Scientist: The target is the NERD domain-containing protein from Phytoplasma.

Its sequence is: MSSLKDKINLIKQNISNICHNVERFSLDFAFLIERGFRSILAVGLNNFFQTSEEFKNTYLFTEPLMNEGYADICIPIHHKKSLYIECKIWTNASIIIEAFYQLITYTSYRTNDDELAIILFRNKHLIKQLKKKTFNEYKEALVEARNDNVRKISNNINEWFSKQKRDKVIKNFNQKNNYEWEFEIINKKTEKQVKVSLFMRHCPVQNYSQCKDCKEMFELKKPKREVCLSCHDKKNKTIK

The starting minibinder is: NRDERVEELIRYFILLAVRGGGDRWSDDQIERVAWGIVKILGLSFGLTPDEIEEFVRIAIRLFHEERRRYRRRERRRRR

Computed backbone of the complex, before any changes:
Amino acid sequence: MSSLKDKINLIKQNISNICHNVERFSLDFAFLIERGFRSILAVGLNNFFQTSEEFKNTYLFTEPLMNEGYADICIPIHHKKSLYIECKIWTNASIIIEAFYQLITYTSYRTNDDELAIILFRNKHLIKQLKKKTFNEYKEALVEARNDNVRKISNNINEWFSKQKRDKVIKNFNQKNNYEWEFEIINKKTEKQVKVSLFMRHCPVQNYSQCKDCKEMFELKKPKREVCLSCHDKKNKTIK
Amino acid sequence: NRDERVEELIRYFILLAVRGGGDRWSDDQIERVAWGIVKILGLSFGLTPDEIEEFVRIAIRLFHEERRRYRRRERRRRR
């Protein structure tokens, strides 16, 4: 595992693994904005570097360390090659263009051998309304809603890129799956091609819990509440 | 050793989080995020449920300490 390409691919695989773990515990991260997700990613990558012989001398810079703010995370791989990572909260497809132009700006200030990664986090509810569901019914609805959301957002991303003819700044576009895309952009100032990996991560804020008393699912407004509002009002008790 | 590495990563997270806006988090938000990050690290290091709870308590304490340090430094810089 000695090529620069192989090292970058390993880092990207670890980005995906870290993001998967964020998805597993998404309720714990429900209040985070993009800087919070950036911090989790930086910790996960630093842990990976420390436990891997190939990466034991690899380090990263974050916004607090750089303070000049052109990228969320920079990982120097080689004296002329770095991986730059930008994290954004998904709001709609226009966030892609925002991240894209930020990346173009970054390449204007660095050498063109760099590679870029854009990581989009969606931290919204998958299920807008949940009424009178058991735990098993909720689990089934959650799986279905997640699959539908993944397909819908992936399609929106693909449609957005299909309009590339007007821009003609993207080439070698490849959708790897519903979560990952690769493409190249041309830095107009240096005329070099920059490889970009786009990651769409679904970190849903599923704020429903099973009531300790009636066993039905209820919306969890406070992290420590154990009973639904109806059961709480009957007992006039506060959840510890 | 393992516990030292876990604590080092927790301190790193707290530094980044506090400087990135986490100094304004409520106590409930701090607790929730501490659970999240320690559970993620628990997967990597094989932490037991009891070890996770202990590291969460440590993380919450360290977060409040770092928040106080950060606020004091910011007041000095702005004067």

All structures and binding effects here are computed rather than measured, so they may be mistaken.

Does making R5I, I37M, L43M and F45Y together in the binder, written R5->I, I37->M, L43->M and F45->Y, sacrifice binding strength?

Colleague: Yes, a great deal of predicted strength is sacrificed. I5 keeps only a faint contact with target Q50, and M37 meets target V43 as isoleucine does. M43 adds target N21 to R24 and F25, while Y45 gains a hydrogen bond to target N47. These contacts don't explain the loss. The starting design remains our template.

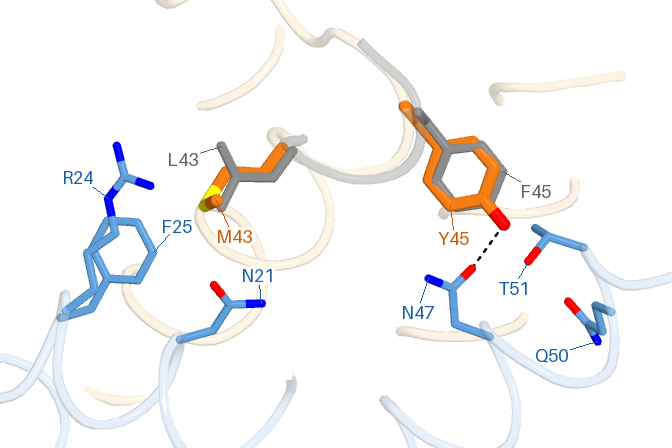
L43->M and F45->Y near target N21, R24, F25 and N47, with old side chains gray, new ones orange and target residues blue. In every panel, a dashed line is a polar contact in that particular model; the text counts only contacts that most of the models share.

Scientist: Sort R5->I with R19->S into one of three bins: stronger binder, weaker binder, or no change.

Colleague: Stronger binder, as modelled. In the first helix, position 5 gives up its faint contacts, and position 19 goes from grazing target P64 to grazing R35, R38 and S39. The binder shifts, letting its E8 and R11 hydrogen-bond to target N47. That may be the benefit, though neither substitution can be credited alone. This variant becomes the template.

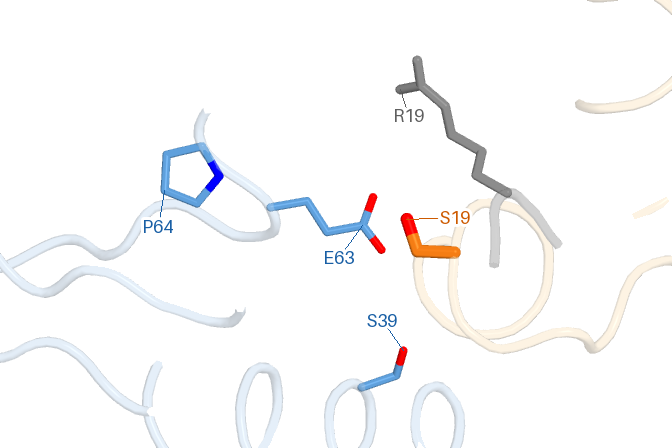
R19->S with target S39, E63 and P64.

Scientist: Would you be able to tell me whether Y12->L with S26->N damages the interface?

Colleague: Yes, predicted binding suffers badly. Y12, in the first helix, lies against target I40 and V43; the smaller leucine meets V43 and N46. In the loop, N26 picks up target P223. The binder moves and its E8 and R11 lose their hydrogen bonds to target N47, apparently without adequate replacement.

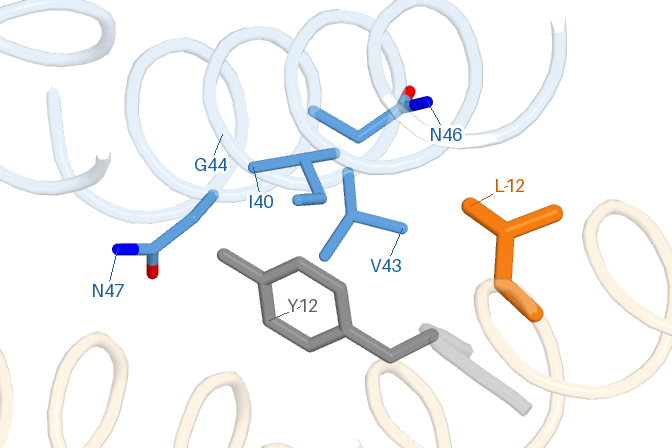
Y12->L with target I40, V43, N46 and N47.

Scientist: Explain whether the G20->S, K39->R variant gains or loses affinity compared with the template.

Colleague: It loses much of its predicted affinity and cannot be placed reliably. In the template, binder G20 skims target G36 and S39, while K39 rests on target F25 and forms a salt bridge with target D28. Arginine keeps that charge, so crowding by the new serine is one possibility.

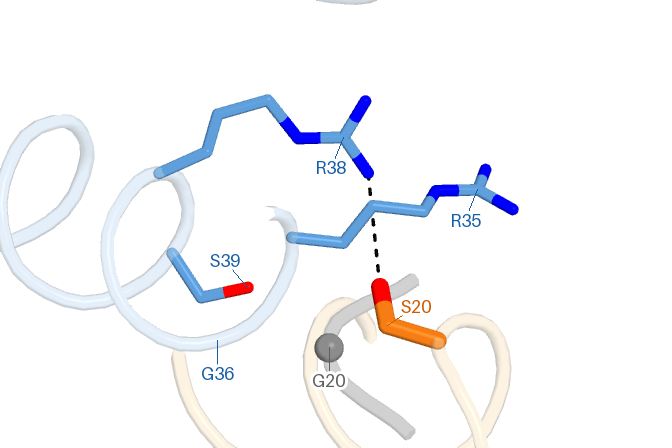
G20->S with target R35, G36, R38 and S39.

Scientist: Does combining Y12->L, L15->K, S19->R and W25->Y sacrifice binding strength?

Colleague: Yes, computed strength falls steeply, and no dependable arrangement emerges. In the template, Y12 and L15 cover target V43, S19 has only glancing contacts, and the loop's W25 sits against target F31 and L32. A charge beside the valine and a smaller loop ring could both weaken hydrophobic contact.

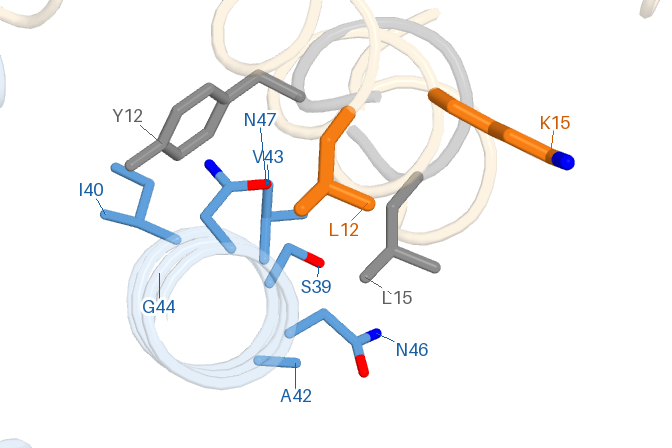
Y12->L and L15->K overlaid on the template's pose, with target S39, I40 and V43.

Scientist: Which bin suits S19->A, D28->N, E31->K and R32->D: stronger, weaker, or no change?

Colleague: Much weaker, by prediction, with the binder's position uncertain. In the template's second helix, D28 touches target P223, E31 pairs with target K224, and R32 lies against target D28 and F31. Both charge reversals would bring like charges together, a plausible cause, although the milder substitutions may contribute.

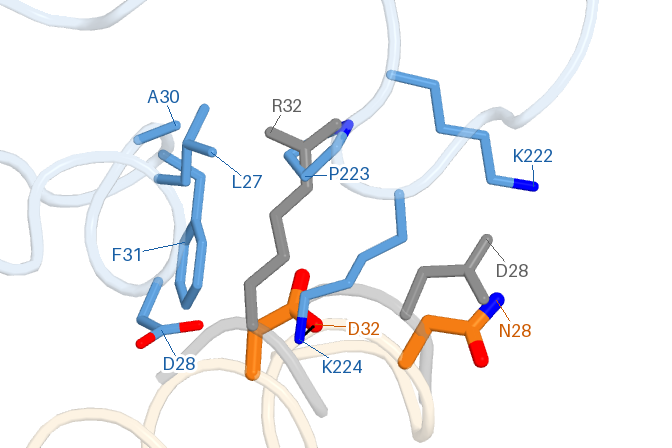
Binder R32->D and D28->N with target D28, F31, P223 and K224.

Scientist: Can you tell me whether R11->K with D28->E damages the interface?

Colleague: Yes, binding is expected to suffer greatly, although both charges are conserved. Binder E28 still touches target P223, but K11 loses arginine's hydrogen bonds to target N47 and Q50, and binder E8 sits less snugly against N47. Lysine probably cannot bridge those amides as the branched guanidinium group does.

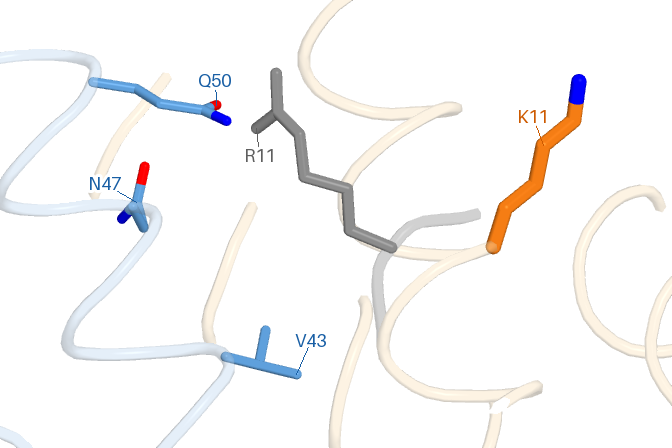
R11->K with target V43, N47 and Q50.

Scientist: Explain whether Y12->L with I37->M gains or loses affinity.

Colleague: It loses modelled affinity by a wide margin. L12 again trades target I40 for N46, and position 37, in the second helix, leaves target F29 for V43. The binder shifts, breaking the hydrogen bonds from its E8 and R11 to target N47. Either substitution could be responsible.

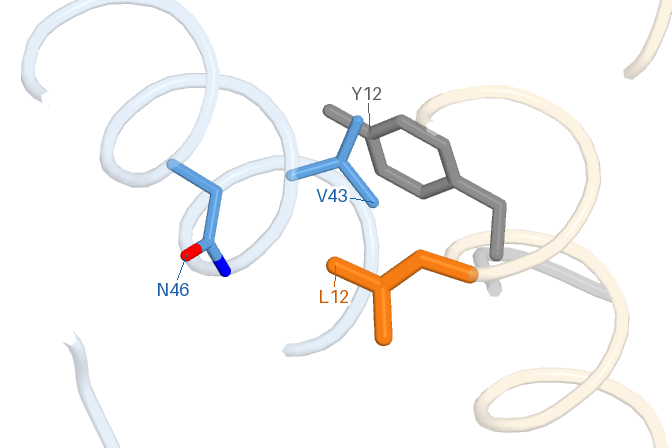
Y12->L with target V43 and N46, the template overlaid on the variant's pose.

Scientist: Do L15->E, W25->L, W35->R and R79->Q sacrifice binding strength?

Colleague: Yes, predicted strength drops sharply, leaving no trustworthy placement. Binder L15 lies against target S39 and V43, where burying a carboxylate would probably be costly, and leucine offers target F31 and L32 less surface than W25. In the template, W35 only brushes target D28, and R79 has no lasting partner.

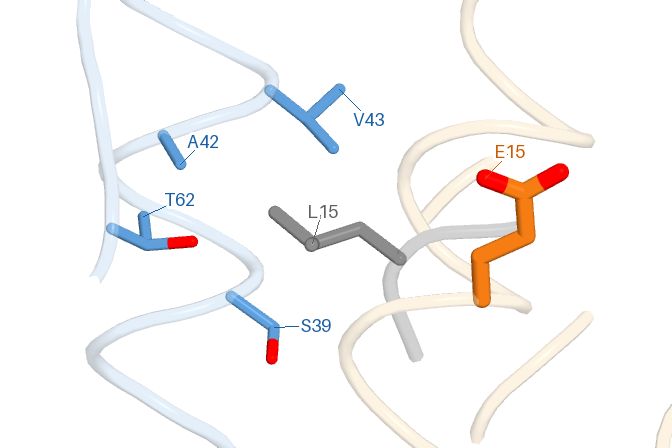
L15->E with target S39, A42, V43 and T62.

Scientist: Sort L9->N, S19->R, W25->L and W35->R: stronger binder, weaker binder, or no change.

Colleague: Weaker binder, according to the prediction. L9, in the first helix, has no stable contact, whereas N9 in the shifted binder meets target V43 and N47 and hydrogen-bonds to N46 and Q50. However, L25 merely grazes target F31, R19 grazes target R35, and binder position 35 loses its faint contact. The lost loop packing may outweigh the new bonds.

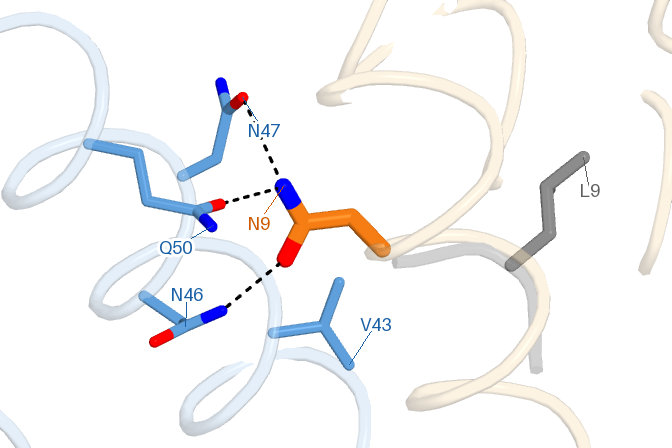
L9->N with target V43, N46, N47 and Q50, the template overlaid on the variant's pose.

Scientist: Would you be able to say whether D28->E, I37->R, K39->R and L43->I damage the interface?

Colleague: Yes, computed binding suffers severely, and the new contacts are unclear. In the template, these second-helix positions touch target P223, F29, F25 and R24, with K39 also pairing with target D28. I suspect I37->R most, since it would put a charge against the ring of target F29.

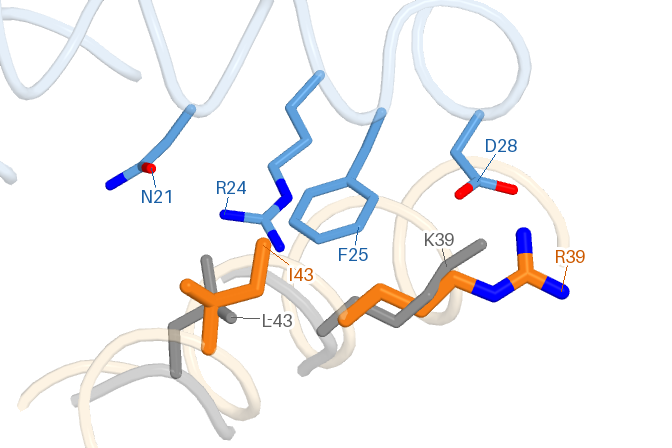
L43->I and K39->R overlaid on the template's pose, with target N21, R24, F25 and D28.

Scientist: Does the variant with R11->K, D28->T, V33->Q and I40->R gain or lose affinity?

Colleague: It is predicted to lose a lot, and finds no convincing position. The template's V33 touches target F31, and its I40 nestles among target N21, F25 and F29. Polar or charged replacements probably suit that aromatic patch poorly. Binder R11's hydrogen bonds and binder D28's contact with target P223 are also at risk.

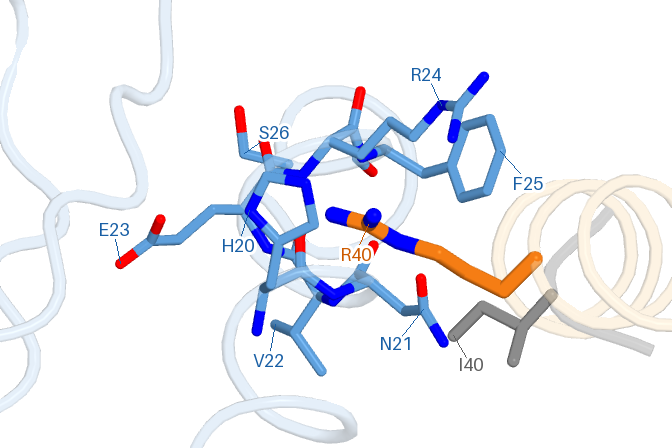
Binder I40->R overlaid on the template's pose, with target N21, V22 and F25.

Scientist: Is binding strength sacrificed with D28->F, Q29->M, V33->Y and I37->F?

Colleague: Yes, heavily, in the prediction. F28 adds target F31, while M29 loosens its hold there. Y33 reaches target F29, L32 and G36 and hydrogen-bonds to the backbone of target F31 and I33; F37 moves from target F29 to V43. The extra bulk may displace the binder, whose E8 and R11 lose their bonds to target N47.

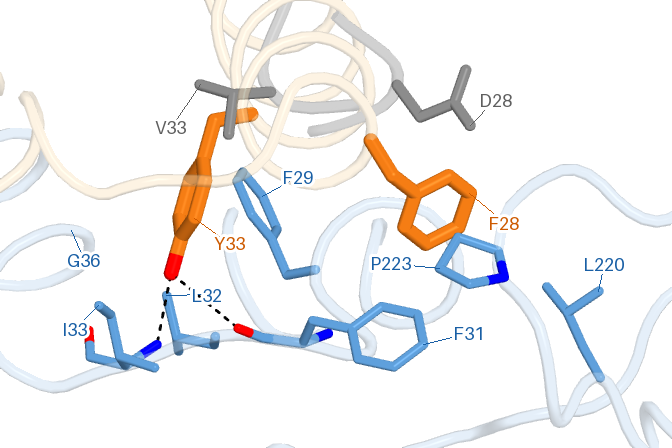
Binder V33->Y and D28->F with target F29, F31, L32 and P223.

Scientist: Where does W25->F with I40->F belong: stronger, weaker, or no change?

Colleague: Far weaker, as computed. Binder F25 only skims target L32, where tryptophan covers both F31 and L32. Binder F40 leaves target F25 and F29 for target I18, I40 and G44, keeping N21, and the pose changes. Both substitutions withdraw from the target's phenylalanines, suggesting that shape matters as well as hydrophobicity.

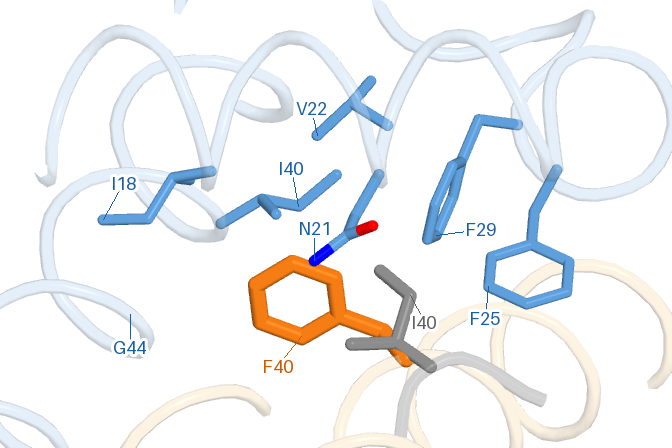
Binder I40->F with target I18, N21, F25, F29, I40 and G44.

Scientist: Could you tell me whether L9->N with Y12->L damages the interface?

Colleague: No, predicted binding holds about level, and the template stays. L12 again exchanges target I40 for N46, and binder E8 and R11 release target N47. This time N9 hydrogen-bonds to target N46 and Q50, which leucine's side chain cannot do. Since the other Y12->L variants fare so poorly, these bonds may compensate.

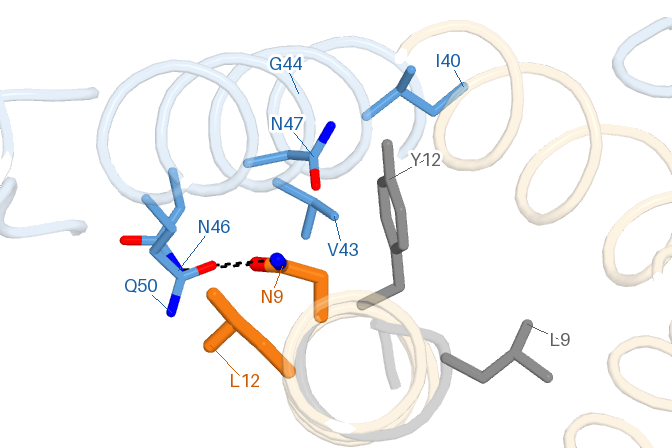
Y12->L and L9->N with target V43, N46, N47 and Q50.

Scientist: Explain whether L9->N, A17->V, K39->R and F45->N together gain or lose affinity.

Colleague: They gain predicted affinity. Positions 9, 17 and 45 have no regular partners in the template. Now N9 hydrogen-bonds to target N46 and Q50, N45 bonds to target N47, and V17 brushes target S39. R39 preserves the contact with target F25 and the salt bridge to target D28.

As the binder shifts, its E8 and R11 let go of target N47 and its I5 settles against target Q50 and T51. Amides both donate and accept hydrogen bonds, so the asparagines plausibly suit this polar patch, though no substitution is isolated. All four enter the template.

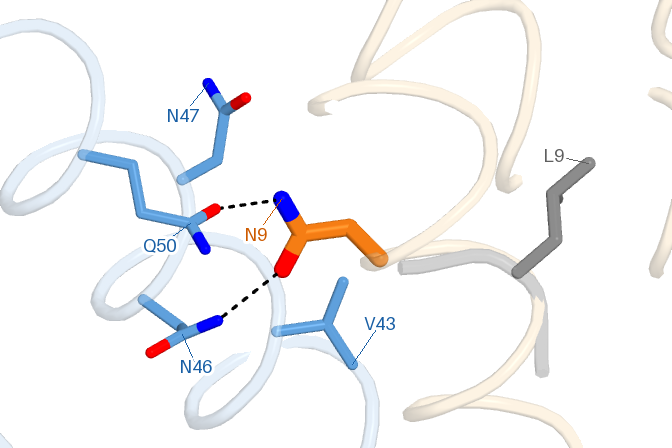
L9->N beside target V43, N46, N47 and Q50, the earlier binder overlaid on the new pose.

Scientist: Do F13->I, L16->M, W25->F and I37->T sacrifice binding strength?

Colleague: Yes, expected strength falls a long way. I13 keeps target S39, I40 and V43, and binder F25 keeps target F31 and L32. M16 loses target T62, while T37 leaves target I40 and only grazes F29. Smaller side chains may bury less hydrophobic surface even where their partners stay the same.

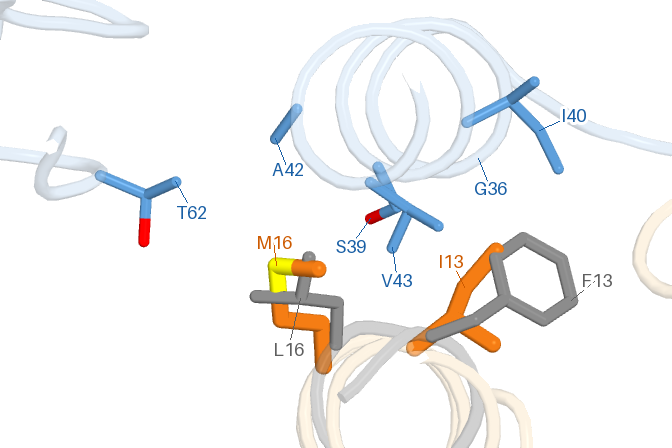
F13->I and L16->M with target S39, I40, V43 and T62.

Scientist: Sort E8->L, L16->Y, Q29->N and N45->H into stronger, weaker, or no change.

Colleague: Weaker, as modelled. L8 cannot make glutamate's hydrogen bond to target Q50. Y16 adds target V43 and a backbone hydrogen bond to target R35, but binder Y12 loses V43. N29 still touches target F31, and H45 still bonds to target N47. The missing bond or competition around V43 could explain the decline.

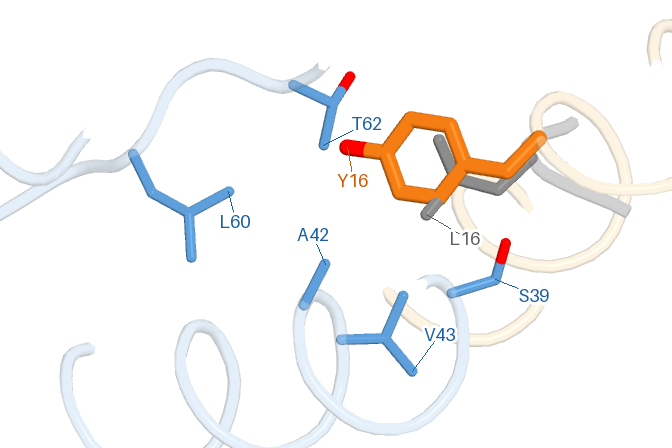
L16->Y with target S39, V43 and T62.

Scientist: Which design comes out best overall?

Colleague: The template carrying R5->I, L9->N, A17->V, R19->S, K39->R and F45->N. It is predicted to bind far better than the start, with a confidently modelled interface.

Its sequence is: NRDEIVEENIRYFILLVVSGGGDRWSDDQIERVAWGIVRILGLSNGLTPDEIEEFVRIAIRLFHEERRRYRRRERRRRR

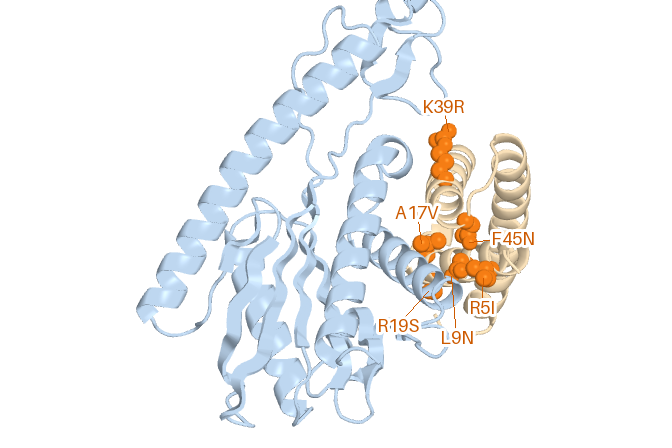
The final complex, with the target pale blue, the binder pale orange and side chains that differ from the start as orange spheres.

Scientist: What does this target want from a binder?

Colleague: The predictions favor hydrogen-bonding partners for target N46, N47 and Q50, supplied here by binder E8, N9 and N45. Beside them, they favor substantial hydrophobic side chains, binder Y12, F13, L16 and I37, over target S39, I40 and V43. The target's F25, F29 and F31 are covered by binder W25 and the aliphatic V33, I40 and L43, with a positive residue at binder position 39 facing target D28.

They disfavor charges on the hydrophobic patches, like charges facing each other, a smaller residue at binder position 25, and bulky rings at 33, 37 or 40. Those lessons come from combined substitutions, so each is an inference, and added contacts appear to help only when the existing hydrophobic fit largely survives.